User: How does this starting nanobody sit on its target, a DUF2057 family protein from Shewanella?

Target: MKAQHIVLYSILLLMASQVQGASLSVGDNLKIESINGQRVNAQEVELKEGIHMVALKFSDFYVINAEDSGWVRSEPLFTRVQIEQGEAVMLQTHPLHSEEEAQEFLEDPVVNLVSNKRADGRQMLMNQSQIVTHLLQGK

Nanobody: EVQLVESGGGQVETGGSLRLSCQASGSLSNLNWVAWFRQRPGKEREFVATILIKTNATTYGSSVKGRFTISRDNAKSTVYLQMNSLKPEDTAVYYCYAVNRKSYSWGQGTQVTVSS

Structure prediction before any mutation:
Amino acid sequence: MKAQHIVLYSILLLMASQVQGASLSVGDNLKIESINGQRVNAQEVELKEGIHMVALKFSDFYVINAEDSGWVRSEPLFTRVQIEQGEAVMLQTHPLHSEEEAQEFLEDPVVNLVSNKRADGRQMLMNQSQIVTHLLQGK
Amino acid sequence: EVQLVESGGGQVETGGSLRLSCQASGSLSNLNWVAWFRQRPGKEREFVATILIKTNATTYGSSVKGRFTISRDNAKSTVYLQMNSLKPEDTAVYYCYAVNRKSYSWGQGTQVTVSS
């Protein structure tokens, strides 16, 4: 699975240097679960320009003290990402140094949207309850 | 966090050239991309040029395409912006911007002033 994504990403980057494609990736503590409702389970994907509904998962490991450690994982987190033609976008958390910081992040999750063509910005993430409420109100 | 130091800014006449440098604190191979942005007086930061590290693919803003060239020297961990045929509207603070999978960084900026 990882090898297929690395090969696909590498092939798409080579083709993007000659054919203007776009990509979305995430930092090491995130995974892309789905794009526009289609499951992908990847760190990096090629996308067309436009607005995409992205579902992410957070997962990271924290040492609490010399004798205690554990994983912090989230349920799916949703956001809309606008991507321009030929753009590489990455979503990253701010640095999280402890389980407490990770839990605080997950209570109101905001990531940095970083781009090779735009200055960085803030990107709010919605949990499943919030996205359902958002969709019902927007219909 | 990657630290970035820009240099090479200064004052030059219209039609002149300057080369900006951005030295990174670690190997360039650890980065996903390096870009140059600029902030003209009274304006928002705007994209100038980018280089994708794995592929060497380059992209330029429309106002600088054909005049500016982004390049790198892996041995010196440095990314360059060669600016030719400079115009007064190129006057700005130029910022280096680098991204890896953990973080991103802006340099302190270097002033470029193009006189008439």

Expert: Numbering runs sequentially along each chain. In CDR3, R101 forms salt bridges with target D28 and E44 and hydrogen-bonds to the V26 backbone. V99 lies against target M90 and V114, while Y104 and framework W106 hydrogen-bond to target D120. The binder's W33, F37, F47 and T50 line the target's V114 to R118 stretch. All structures and outcomes here are predictions, with no measurements behind them.

User: What does N100M+R101L do in the first round?

Expert: Predicted affinity decreases sharply, and the variant cannot be placed reliably. N100 bonds to target Q92 through its backbone, which methionine retains. Leucine cannot replace R101's salt bridges, so lost charge is the likelier cause.

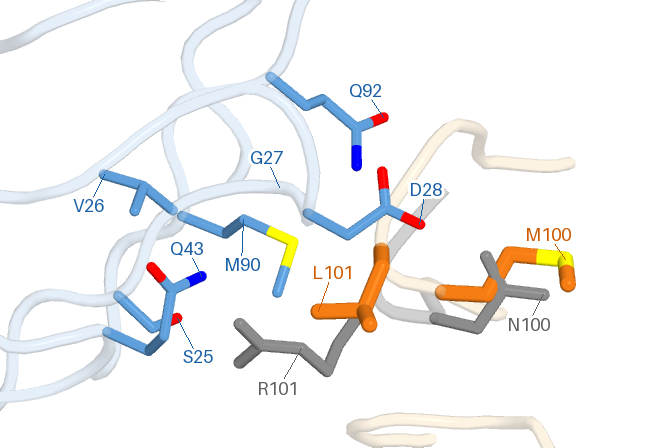
N100M+R101L near target V26, D28 and Q92, with old side chains gray, new ones orange and target residues blue. These views use one predicted model apiece and draw its polar contacts as dashes; the text counts only contacts that most of the models share.

User: And S103N+Y104E?

Expert: This is expected to be a much weaker binder, with no dependable pose. S103 only grazes target Q92, but Y104 rests on target N112, V114 and D120. Glutamate removes the ring and may repel D120.

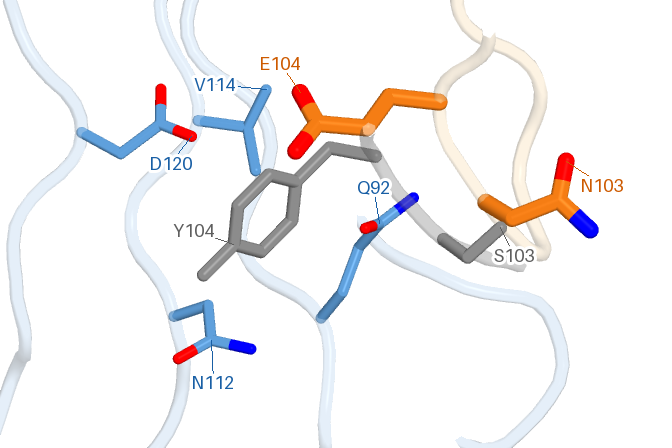
S103N+Y104E near target Q92, N112, V114 and D120.

User: What about V99L+R101Y?

Expert: The pair is computed to be strongly unfavorable, leaving the pose uncertain. Tyrosine offers no positive charge to target D28 and E44, and leucine may crowd M90 and V114.

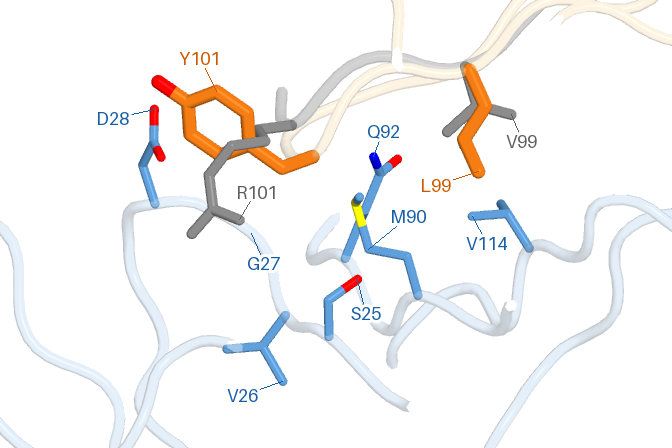
V99L+R101Y overlaid on the earlier pose, near target D28, M90 and V114.

User: How does N32Y+T50Y fare?

Expert: Predicted affinity decreases greatly, and no clear binding mode emerges. N32 sits against target M90 and T50 against target N116. Either new ring might be too bulky.

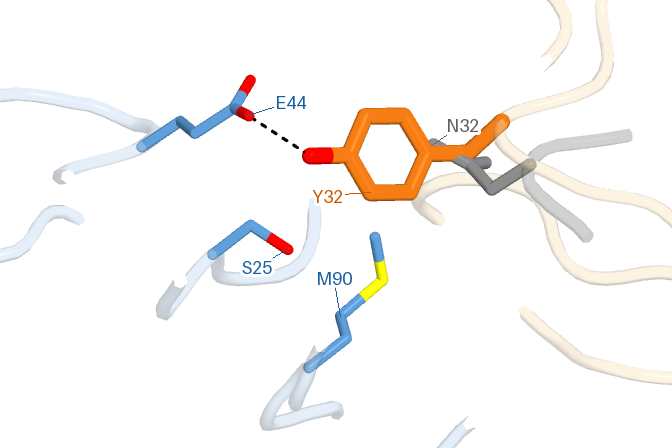
N32Y near target S25, E44 and M90.

User: What happens with A57N+Y104G?

Expert: The result is expected to be a far weaker binder, without a settled pose. A57 has no steady target contact, so the likelier culprit is stripping away Y104's ring and its hydrogen bond to target D120.

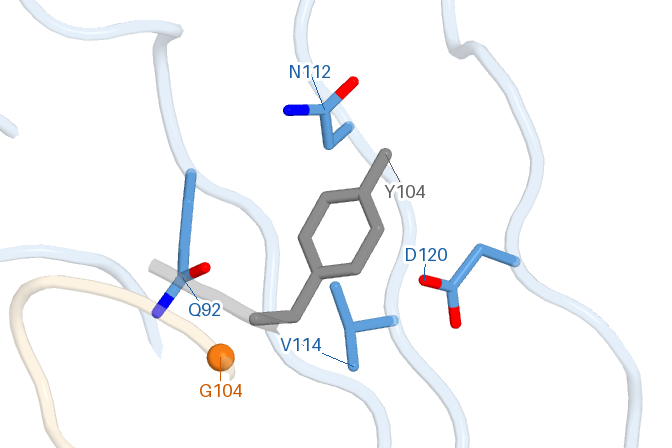
Y104G near target N112, V114 and D120.

User: And L52F+T55A, in CDR2?

Expert: Predicted affinity increases greatly, making this the best design so far. L52 only brushes target N116, whereas F52 lies against Q20, A88 and N116. A55 just grazes target Q20, so the broader ring probably explains most of the gain.

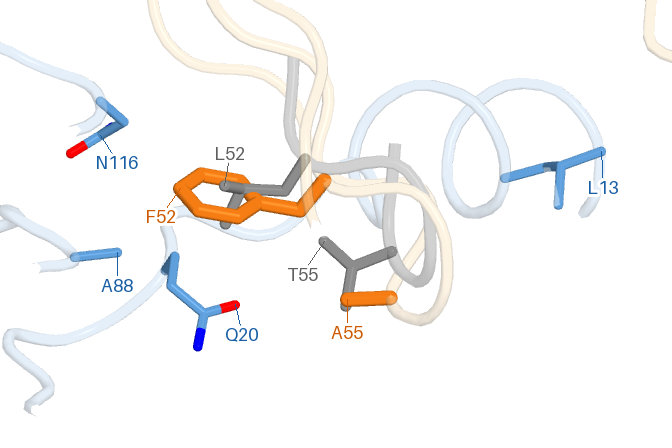
L52F+T55A near target Q20, A88 and N116.

User: What does F52L+S103G do to that design?

Expert: It is computed to be unfavorable. L52 keeps target N116 but loses Q20 and A88, and the binder's T50 loses a hydrogen bond to the N116 backbone. Glycine skims target Q92 as serine does, which points toward the missing ring. F52 stays.

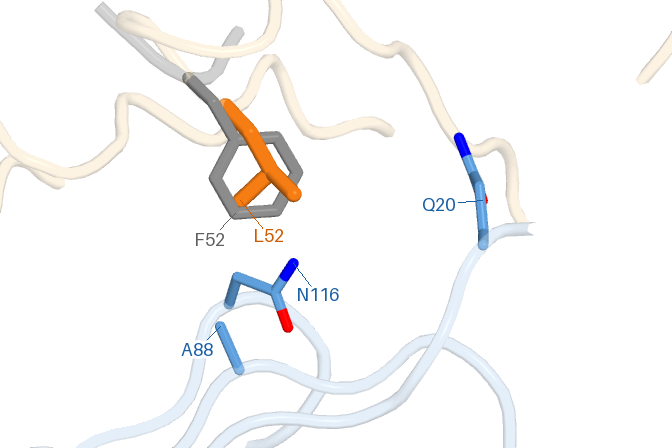
F52L near target Q20, A88 and N116.

User: How about N32V+V99W+Y104K?

Expert: Predicted affinity decreases steeply, and the placement is unreliable. N32 and V99 both meet target M90, where tryptophan may not fit, and lysine gives up Y104's flat contact with target V114. The effects cannot be separated.

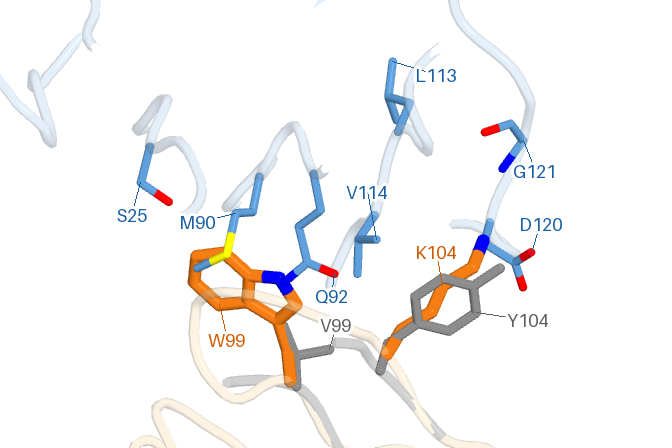
V99W+Y104K overlaid on the earlier pose, near target M90, V114 and D120.

User: And N32F+A57T?

Expert: This is expected to be a stronger binder and becomes the best design so far. F32 meets target M90 as asparagine does, and position 57 shifts from grazing target Q18 to grazing Q20. Phenylalanine may suit the greasy methionine, but the contacts do not explain the gain: the binder's W33 and F52 both lose some.

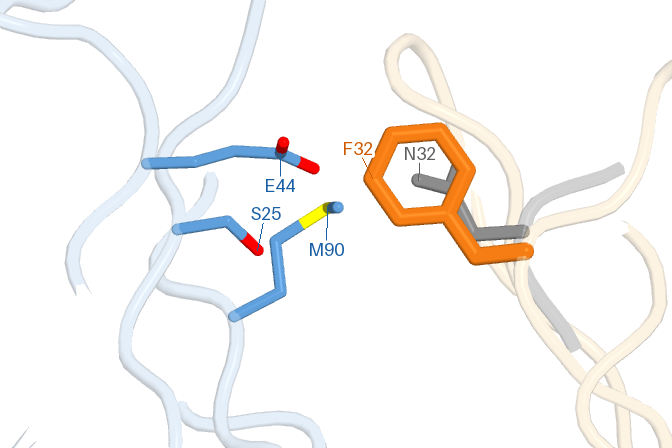
N32F near target S25, E44 and M90.

User: What comes of A35G+Y97S?

Expert: They are computed to be highly unfavorable, with no trustworthy pose. A35 lightly touches target N116, and Y97 skirts V114, S115 and R118 to D120. Such faint contacts explain little, though shrinking both residues may undermine the nanobody's binding face.

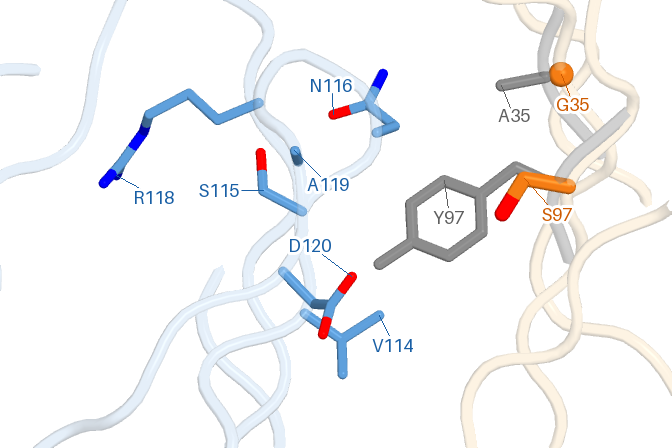
A35G+Y97S overlaid on the earlier pose, near target V114, N116 and D120.

User: What about F52L+R101I?

Expert: Predicted affinity decreases markedly, and the pose becomes doubtful. The edits remove the ring beside target A88 and the charge facing D28 and E44. The earlier F52L variant keeps its pose, suggesting that losing arginine matters more.

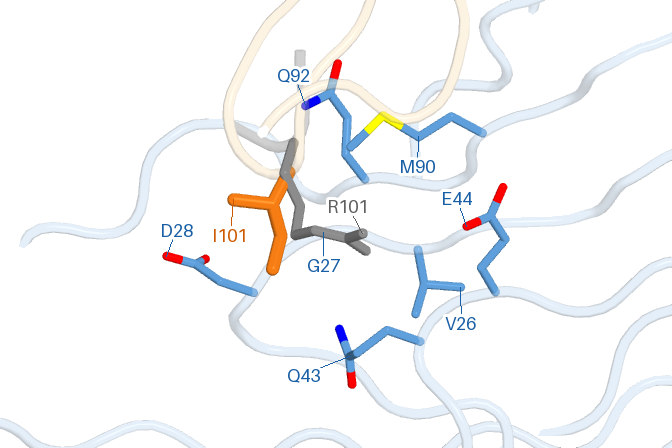
R101I near target V26, D28 and E44.

User: And F32T+T57M+K102R?

Expert: The variant is expected to be a weaker binder. R102 gains contact with target D28 and a salt bridge to D60, T32 still meets M90, and M57 grazes Q18. However, the binder's T50 loses a hydrogen bond to target N116, which may outweigh those gains.

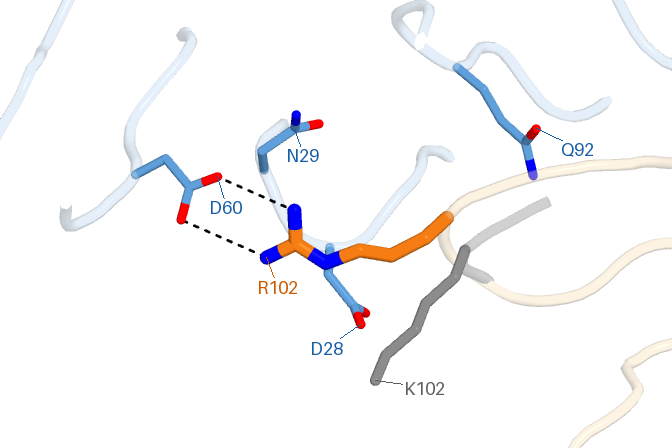
K102R near target D28, D60 and Q92.

User: How does F32V+V99Q do?

Expert: It is computed to be very unfavorable, and no pose is convincing. Both original residues touch target M90. Glutamine brings a longer, polar side chain to the nonpolar M90 and V114 patch, a plausible mismatch.

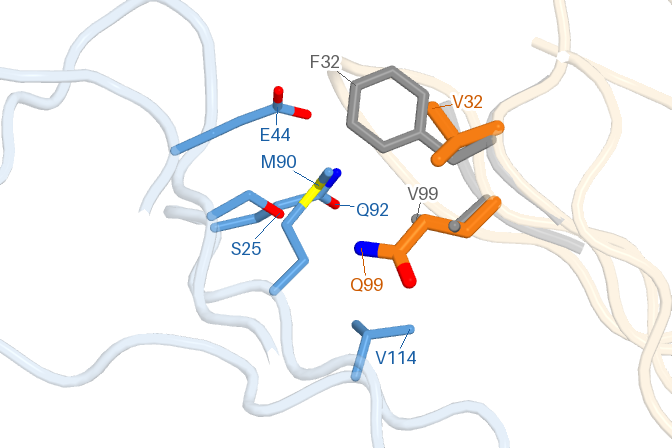
F32V+V99Q overlaid on the earlier pose, near target M90 and V114.

User: What about F32N+A55T+V99A?

Expert: Predicted affinity increases, and this is now the best design so far. Positions 32 and 55 regain their starting residues, with N32 on target M90 and T55 grazing Q18 and Q20. A99 keeps M90 but loses V114. The binder's F47 and F52 gain contact with target N116, and F52 regains Q20. A smaller residue 99 may let the nanobody settle closer, though no edit is isolated.

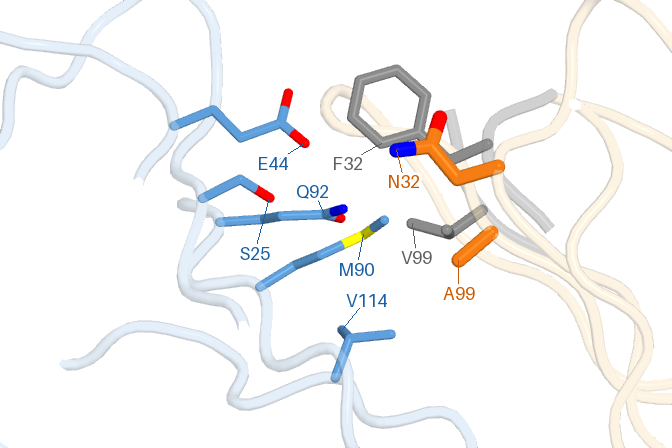
F32N+V99A near target M90 and V114.

User: And T50H+R101K+Y104H?

Expert: This is expected to be a much weaker binder, with an unresolved pose. Histidines replace T50, which hydrogen-bonds to target N116, and Y104, which bonds to D120. Lysine keeps the charge for target D28 but lacks arginine's flat, multi-donor tip. Any of these could be responsible.

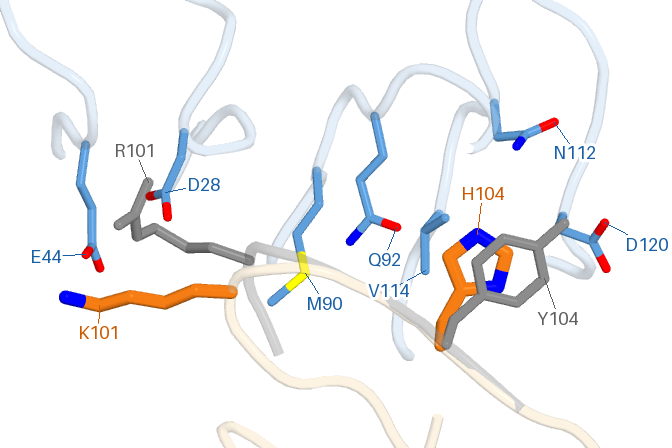
R101K+Y104H overlaid on the earlier pose, near target D28, V114 and D120.

User: Which design is best overall?

Expert: The one carrying L52F+A57T+V99A. Its modelled interface is confident, and its predicted affinity is far above the start's.

Final design: EVQLVESGGGQVETGGSLRLSCQASGSLSNLNWVAWFRQRPGKEREFVATIFIKTNTTTYGSSVKGRFTISRDNAKSTVYLQMNSLKPEDTAVYYCYAANRKSYSWGQGTQVTVSS

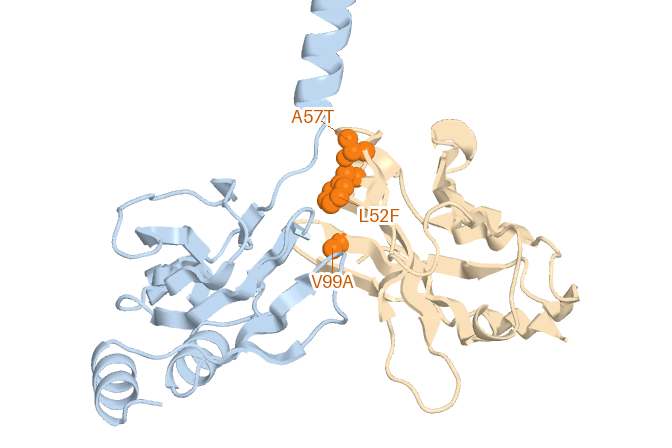
The final complex, with the target pale blue, the binder pale orange and side chains differing from the start as orange spheres.

User: So what does this target want from a binder?

Expert: The predictions favor arginine at binder position 101, reaching target D28 and the V26 backbone, and tyrosine at 104, lying on N112 and V114 and bonding to D120 alongside the binder's W106. They favor phenylalanine at 52 against target Q20, A88 and N116, and a compact hydrogen-bonding threonine at 50 beside N116. Position 99, facing target M90, does best small and nonpolar, while 32 accommodates asparagine or phenylalanine. The binder's W33, F37 and F47 supply aromatic surface along target V114 to R118.

They disfavor replacing R101 or Y104, enlarging 50 or 99, and shrinking A35 and Y97 together. Every round combines edits, so these preferences for single positions remain inferences.